Substitutions in a nanobody against a mycobacterial SnoaL-like protein

The surface covered by the nanobody comprised one side of a helix, a nearby loop and the C-terminal end of the target, a SnoaL-like domain-containing protein from an unclassified Mycobacterium. All structures and outcomes were computed, and nothing was measured in the laboratory.

Target sequence: MEPTQIARTYFDSWKRQDFDGLRAILADDVTFSGPMGTASGADDYVTQLAGFGQMLDDITIEKMLADDRDVLTWFNLHPKGGDPVPVVNWCHVEDGLAQRVRVVFDPRPLL

Starting nanobody: DVQLQASGGGSVQAGGSLRLSCVASQNVRKAFMMGWYRQVPGSQRERVALIVSDIIRYAGSVEGRFTISRDNAKNSIYLQMNNLKPEDSAVYYCRAIFTRDYWGQGTQVTVSS

Here is the predicted structure of the unmutated complex.
């Protein structure tokens, strides 16, 4: 699966709470890091995203840029009762699956 | 399904201390977020303290007086409340987000002058 297809599936699945769809595009040993925590392994990561999703009303994409193996997505988190928070997601793709995911944002509005 | 059981409330004079406990039916290390909230009648629940991963945050009104902690072996979180004020009187609720959002039943804290 191409990096932009993986990223599109990632955000669409997370937004819809389709965690089987989300799991399907992750490598078994995927790693995640961000300002609100880390995850190691696909089941751990899906559990963390399901939990984080409970704090949100919506997720909206502004821009997505990719090359052969990597995709960067500028998107907004829409927290319940708060202003949108801009986030950049970097997804590194190996063998058609998300292998490493890193996000950068200011977590203070969510804490 | 996750159950949260909050306890440790009671009545105390201003300046006193209380320790609230919340026991979860699941391993608390696996929670995305855990925390304490409080509510007085007629108001929305107010965030008091929370843990997300290793990040701990407090409401400004309780910072320096309250301490949240986690005991993974007992599947529990605690709220140590020192130098209590009448304004701290409320029902205190523990909250945990695993894959879903769970709330305890609450425990009453009453601080008299």
């Amino acid at each position: 699966m191409e990096p932009t297809q993986i990223a599109r599936t990632y955000f669409d699945s997370w937004k819809r709470q389709d965690f089987d769809g989300l799991r399907a595009i992750l490598a078994d040993d995927v790693t995640f890091s961000g300002p609100m925590g880390t995850a190691s392994g696909a089941d751990d990561y899906v559990t963390q995203l399901a939990g984080f999703g409970q704090m949100l009303d919506d997720i909206t994409i502004e821009k997505m840029l990719a090359d052969d193996r990597d995709v960067l997505t500028w998107f907004n988190l829409h927290p319940k009762g708060g202003d949108p928070v801009p986030v950049v997601n970097w997804c590194h793709v190996e063998d058609g699956l998300a292998q490493r995911v890193r996000v950068v944002f200011d977590p203070r509005p969510l804490l | 399904d996750v159950q949260l059981q909050a306890s440790g409330g009671g009545s105390v004079q201003a300046g006193g201390s209380l320790r609230l406990s919340c026991v979860a039916s699941q391993n608390v290390r696996k929670a995305f977020m855990m925390g304490w909230y409080r509510q007085v009648p007629g108001s929305q629940r107010e965030r008091v303290a929370l843990i997300v991963s290793d990040i701990i945050r407090y409401a400004g009104s309780v910072e320096g007086r309250f301490t949240i902690s986690r005991d993974n072996a007992k599947n529990s979180i605690y709220l140590q409340m020192n130098n209590l004020k009448p304004e701290d009187s409320a029902v205190y609720y523990c909250r945990a987000i695993f894959t879903r959002d769970y709330w305890g039943q609450g425990t009453q804290v009453t601080v008299s002058s």

Residues are numbered sequentially along each chain, not by an antibody scheme. At the start, binder Phe32 in CDR1 lay against target Gly51, Phe52 and Met55, while Ile97 and Thr99 in CDR3 met the same helix. CDR2 covered target Met36 and Leu111, and framework Arg47 hydrogen-bonded to the Leu111 backbone. Each design was made from and compared with the parent, the best sequence up to that point.

Design 1. V52L, F98Y and R100K were together predicted to be harmless. Binder Leu52 covered target Met36 and Leu111 as valine had, while positions 98 and 100 stayed at the fringe of the interface. These conservative changes apparently neither added nor removed much, and the parent was retained.

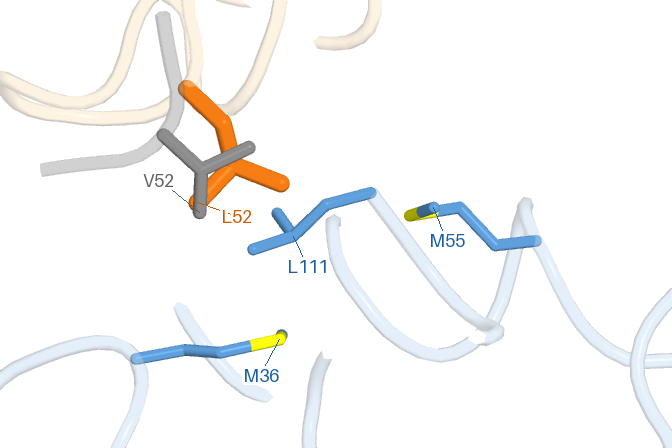
V52L beside target Met36, Met55 and Leu111, with the old side chain gray, the new one orange and target residues blue. Dashes in these pictures mark polar contacts in a single prediction; the text goes by what most predictions agree on, which may be fewer bonds.

Design 2. With V52A, T99W and R100G, the modelled interface deteriorated sharply, and no reliable binding arrangement emerged. Alanine may have been too small to cover target Met36 and Leu111, or tryptophan too bulky for threonine's place against target Ala50. These possibilities could not be separated.

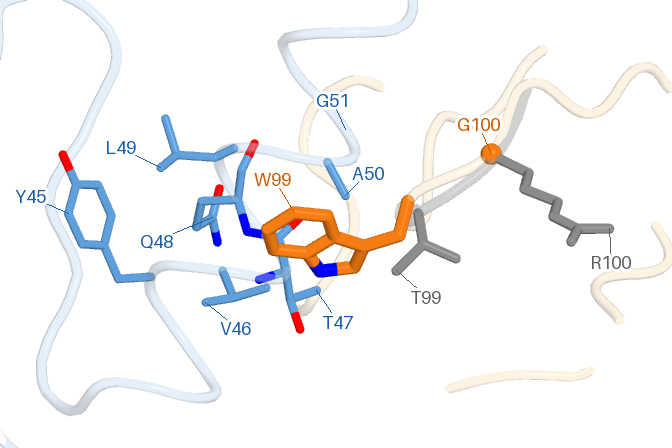
T99W and R100G laid onto the parent's pose, with target Tyr45 through Gly51.

Design 3. The combination of F32Y, L50R and T99I was strongly disfavored by the calculation, which could not place the nanobody with confidence. Binder Phe32 and Leu50 had occupied nonpolar surroundings, the latter against target Leu111. Introducing a hydroxyl and a charge there may have been costly.

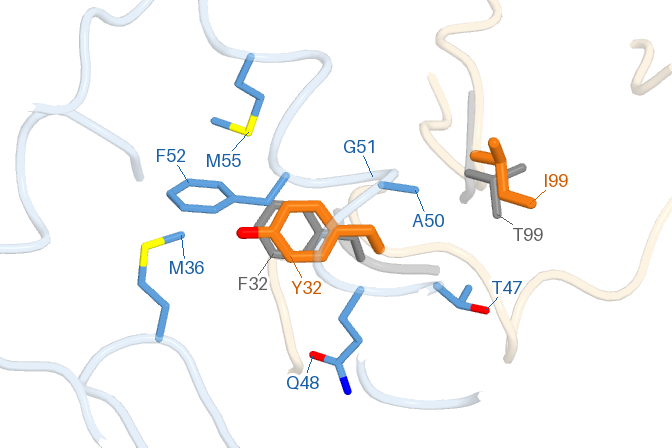
F32Y and T99I with target Met36, Thr47, Gln48, Ala50, Gly51, Phe52 and Met55.

Design 4. S53L, F98Y and R100F were predicted to be very harmful, leaving the pose uncertain. Binder Ser53 had only grazed target Met36 and Gly37, and the other two positions were also peripheral, so the old contacts offered little explanation. Because F98Y had been tolerated in design 1, suspicion fell on the other substitutions.

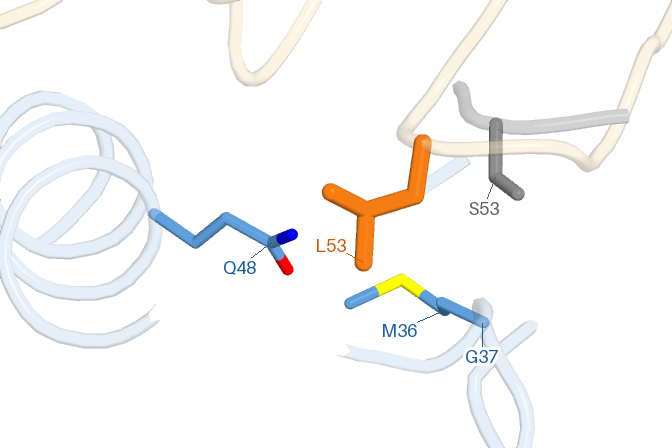
S53L near target Met36, Gly37 and Gln48.

Design 5. With M33L, S53M and R100K, the modelled interface improved greatly, and this design became the parent. Binder Met53 reached target Phe32, Met36, Gly37, Thr38 and Gln48, and its neighbor Asp54 gained hydrogen bonds to the backbone of target Met36 and Thr38. Binder Leu33 met target Met55, although Leu50 drew away from target Leu111. Lys100 remained marginal. Methionine's flexible, unbranched chain may have fitted where the leucine of design 4 could not, but no substitution was tested alone.

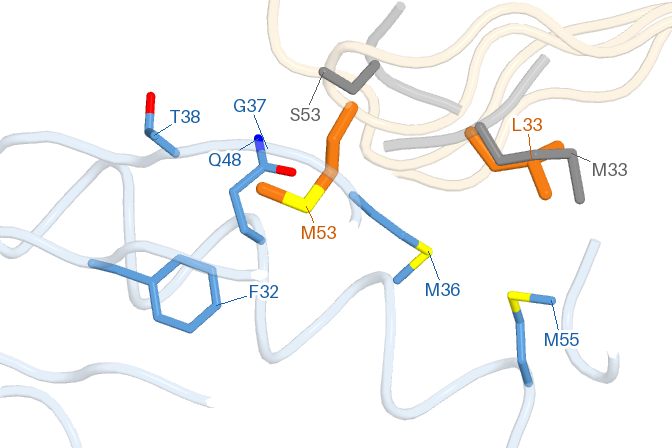
S53M and M33L with target Phe32, Met36, Gly37, Thr38, Gln48 and Met55.

Design 6. F32V, F98E and K100R caused a large deterioration of the modelled interface. Binder Val32 retained target Gln48, Gly51 and Phe52 but no longer reached Met36 or Met55. Binder Glu98 kept the parent's backbone hydrogen bond to target Gly51, while Asp54 lost its bond to target Thr38. Removing the aromatic ring from between the two methionines was a plausible cause.

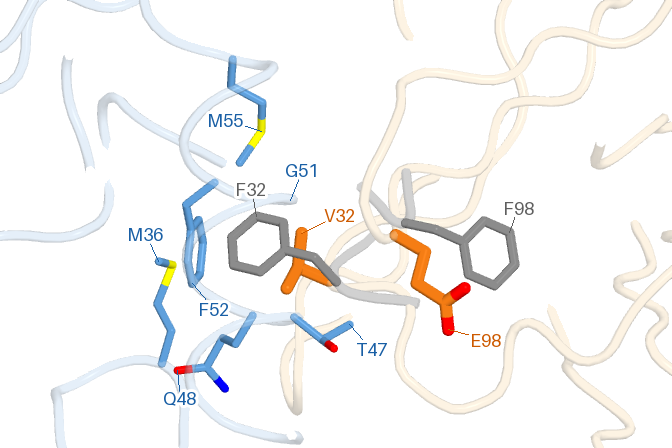
F32V and F98E with target Met36, Thr47, Gln48, Gly51, Phe52 and Met55.

Design 7. For F32G, L33V and K100F, the predicted effect was severely harmful, and no dependable complex was obtained. Glycine removed the binder side chain that had spanned target Met36 and the helix, while valine shortened the one against target Met55. Both changes probably left nonpolar surface uncovered.

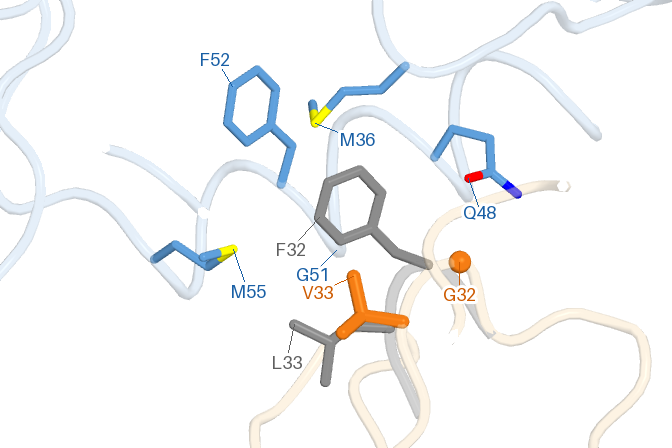
F32G and L33V laid onto the parent's pose, with target Met36, Gln48, Gly51, Phe52 and Met55.

Design 8. K30M, K100H and D101T were disfavored by the calculation. Binder Met30 rested on target Asp44 and made a backbone hydrogen bond to Gln48, and binder Thr101 hydrogen-bonded to target Gln54. As the replaced residues had hardly engaged the target, the contacts did not explain the decline. Losing a positive charge near Asp44 may have contributed.

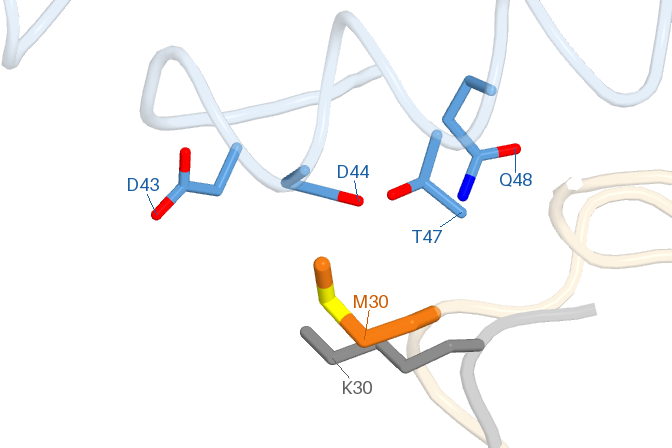
K30M near target Asp43, Asp44, Thr47 and Gln48.

Design 9. The calculation heavily disfavored F32I, F98L and D101E, and gave no trustworthy pose. Both phenylalanines had lain along the target helix, and binder Asp101 had only skirted target Gln54. Isoleucine preserved hydrophobicity at position 32, but its branched shape may have been a poor replacement for a flat ring against target Gly51.

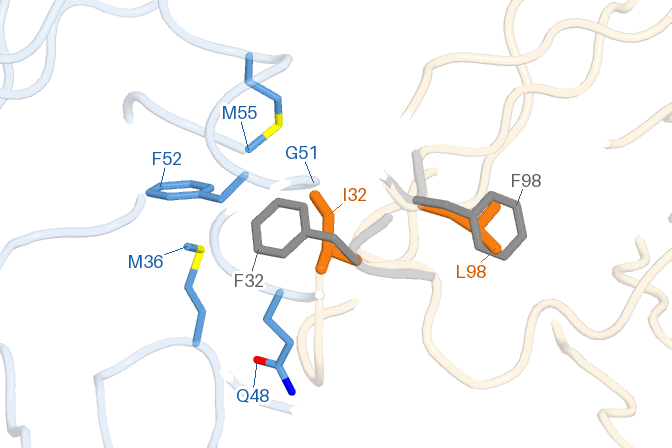
F32I and F98L with target Met36, Gln48, Gly51, Phe52 and Met55.

Design 10. When F32L, R57Q and F98N were introduced, the modelled interface deteriorated markedly. Binder Leu32 touched target Gly51 and Phe52 but gave up Met36, Gln48 and Met55. Binder Gln57 still met target Leu111, and Asn98 kept the backbone bond to target Gly51. The visible losses again pointed to position 32.

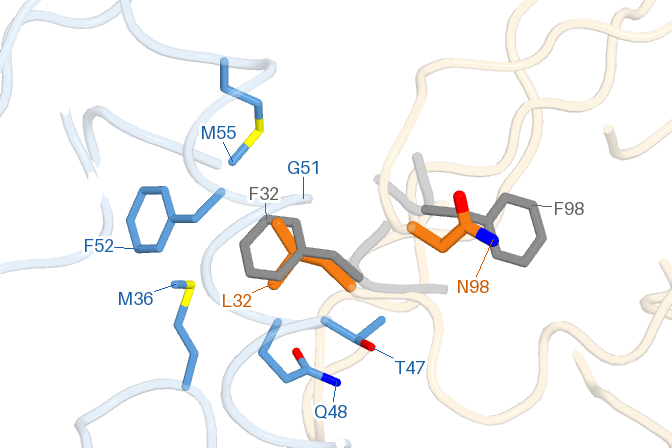
F32L and F98N with target Met36, Thr47, Gln48, Gly51, Phe52 and Met55.

Design 11. K30R alone was predicted to be helpful and was carried forward. Where lysine had scarcely made contact, binder Arg30 formed a salt bridge with target Asp44, a hydrogen bond to the Thr38 backbone and a backbone hydrogen bond to Gln48. Binder Ile97 and Phe98 gained packing on target Met55 and Thr47, respectively, while Thr99 left target Ala50. Arginine's longer reach and branching hydrogen-bond donors probably let it bridge the strand and helix.

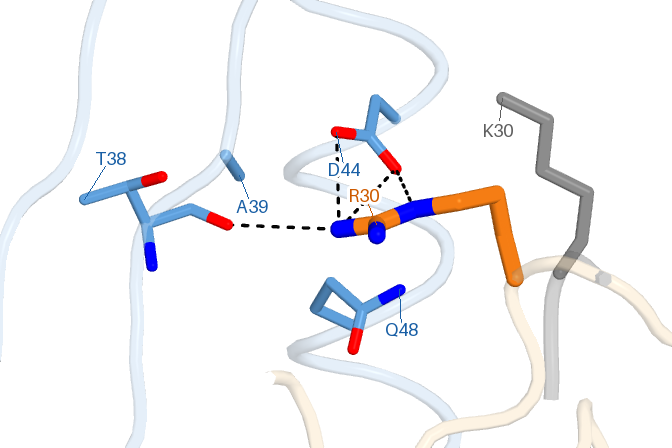
K30R with target Thr38, Ala39, Asp44 and Gln48.

Design 12. L33Y, M53P and F98I together proved strongly disfavored in the calculation. Binder Pro53 retained target Met36 and Gly37 but lost Phe32 and Gln48. Binder Tyr33 found no stable partner, and Ile98 lost the packing on target Thr47. The hydrogen bonds from binder Arg30 and Asp54 to target Thr38 also disappeared, suggesting that the short, rigid proline may have disturbed its surroundings.

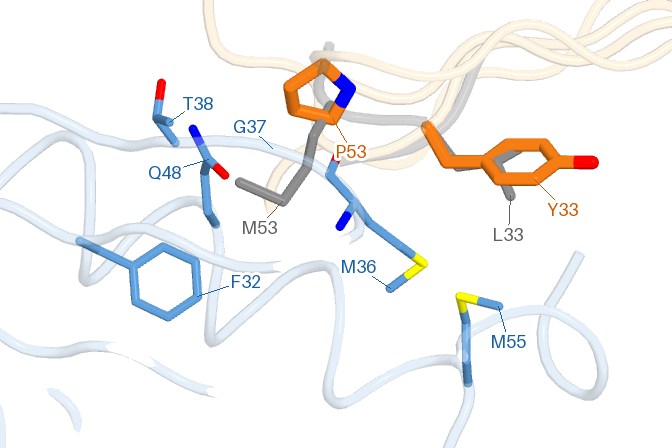
M53P and L33Y with target Phe32, Met36, Gly37, Thr38, Gln48 and Met55.

Design 13. R30I, L50P and K100R were predicted to do substantial harm. Binder Ile30 lay against target Asp44 and Thr47 and kept the backbone bond to Gln48, but could form neither the salt bridge nor the bond to Thr38. Binder Pro50 lost leucine's faint contact with target Leu111 and may also have strained the nanobody's own strand.

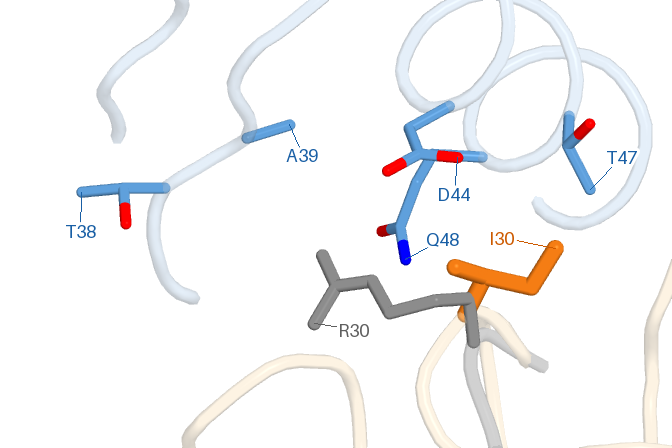
R30I with target Thr38, Ala39, Asp44, Thr47 and Gln48.

Design 14. With F32M, V52T and T99M came a steep deterioration of the modelled interface. Binder Met32 kept most of phenylalanine's partners but not target Met55. Binder Thr52 hydrogen-bonded to the target Met36 backbone and left Leu111, while binder Met99 added packing on target Thr47 and Ala50. The gains apparently did not offset the losses, which included the backbone bonds from binder Asp54 to target Met36 and from binder Phe98 to target Gly51.

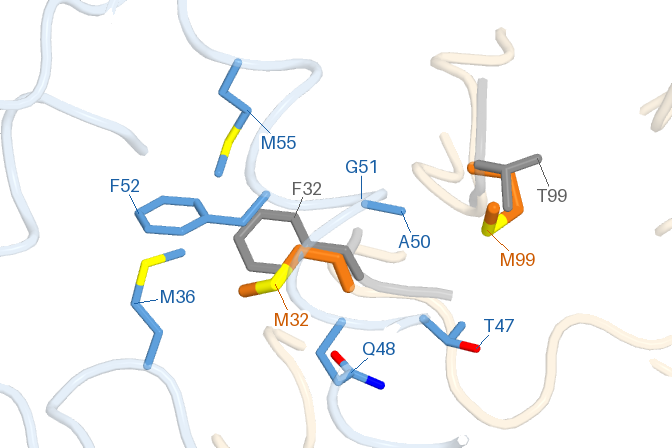
F32M and T99M with target Met36, Thr47, Gln48, Ala50, Gly51, Phe52 and Met55.

Design 15. R57G, F98Y and T99I were favored by the calculation, and the design replaced the parent. Binder Ile99 restored packing on target Ala50 while keeping the backbone bond to Gln54, and Tyr98 stayed on target Thr47 without the bond to Gly51. Binder Gly57 largely released target Leu111, and Ile55 gained target Pro107. Binder Asp54 and Ile97 lost their contacts with target Thr38 and Met55, respectively. A nonpolar residue plausibly suited Ala50, although its contribution was not isolated. The result also suggested that T99I had not driven the decline in design 3.

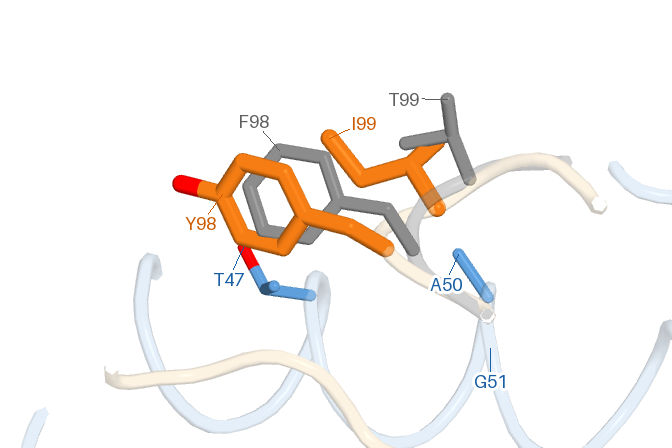
T99I and F98Y with target Thr47, Ala50 and Gly51.

Design 16. I55D, G57R and I99V were predicted to be harmful. Binder Asp55 formed a backbone hydrogen bond with target Met36 but abandoned Pro107 and Leu111. Binder Arg57 returned to target Leu111, and Val99 reproduced isoleucine's contacts. A carboxylate in place of a hydrophobic side chain beside the target's nonpolar C-terminus was the likeliest liability.

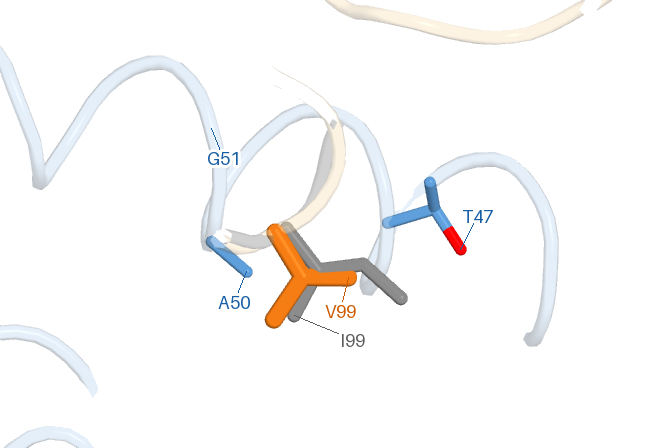
I99V with target Thr47, Ala50 and Gly51.

Design 17. F32N, L50G and I55A were disfavored by a wide margin in the calculation. Binder Asn32 hydrogen-bonded to target Gln48 but lost Met36, Phe52 and Met55. Binder Ala55 no longer reached target Pro107, and Gly50 made no lasting contact. In CDR3, the packing on target Thr47 and the bond to Gln54 were also lost. New polar bonds seemed a poor exchange for nonpolar coverage.

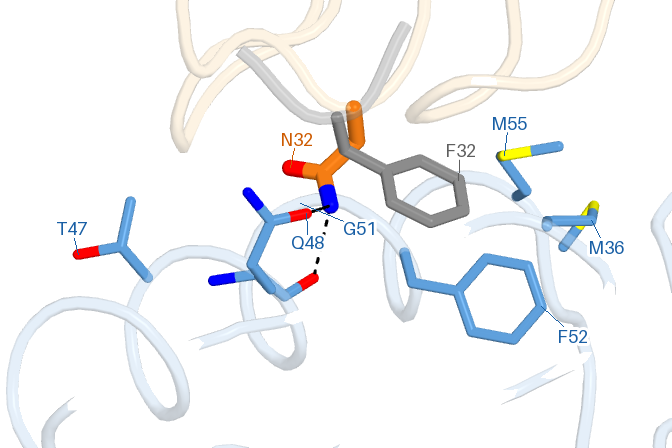
F32N with target Met36, Thr47, Gln48, Gly51, Phe52 and Met55.

Design 15 was the best overall. It carried K30R, M33L, S53M, R57G, F98Y, T99I and R100K, and its confidently modelled interface was far better than that of the starting nanobody.

Final nanobody: DVQLQASGGGSVQAGGSLRLSCVASQNVRRAFLMGWYRQVPGSQRERVALIVMDIIGYAGSVEGRFTISRDNAKNSIYLQMNNLKPEDSAVYYCRAIYIKDYWGQGTQVTVSS

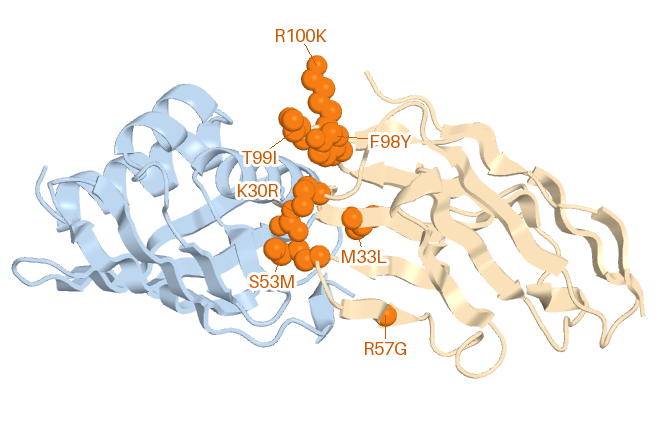
The final complex, with the target pale blue, the binder pale orange and side chains that differ from the start as orange spheres.

The predictions favored a hydrophobic center with polar anchors at its edges. Binder Phe32 spanned target Met36, Gly51, Phe52 and Met55, with binder Leu33 also against Met55. Every design that replaced Phe32 fared much worse, although each carried other substitutions. Arginine at binder position 30, paired with target Asp44 and the Thr38 backbone, was the only individually established gain.

In CDR2, the calculations favored a long, flexible Met53 over target Met36, Gly37 and Gln48, with Asp54 bonded backbone to backbone with Met36. Nonpolar residues at binder positions 52 and 55 covered target Met36 and the C-terminus, where binder Arg47 held the Leu111 backbone. Position 57 did not need a side chain. In CDR3, the favored arrangement placed Ile97 on target Gly51 and Gln54, an aromatic residue at 98 on Thr47, and Ile99 on Ala50.

On the evidence of combined substitutions, the predictions argued against replacing binder Phe32 or Leu50, removing the positive charge at 30, placing proline at 53, or making 52 and 55 smaller or polar. Extra hydrogen bonds did not rescue designs that uncovered the target's nonpolar surface.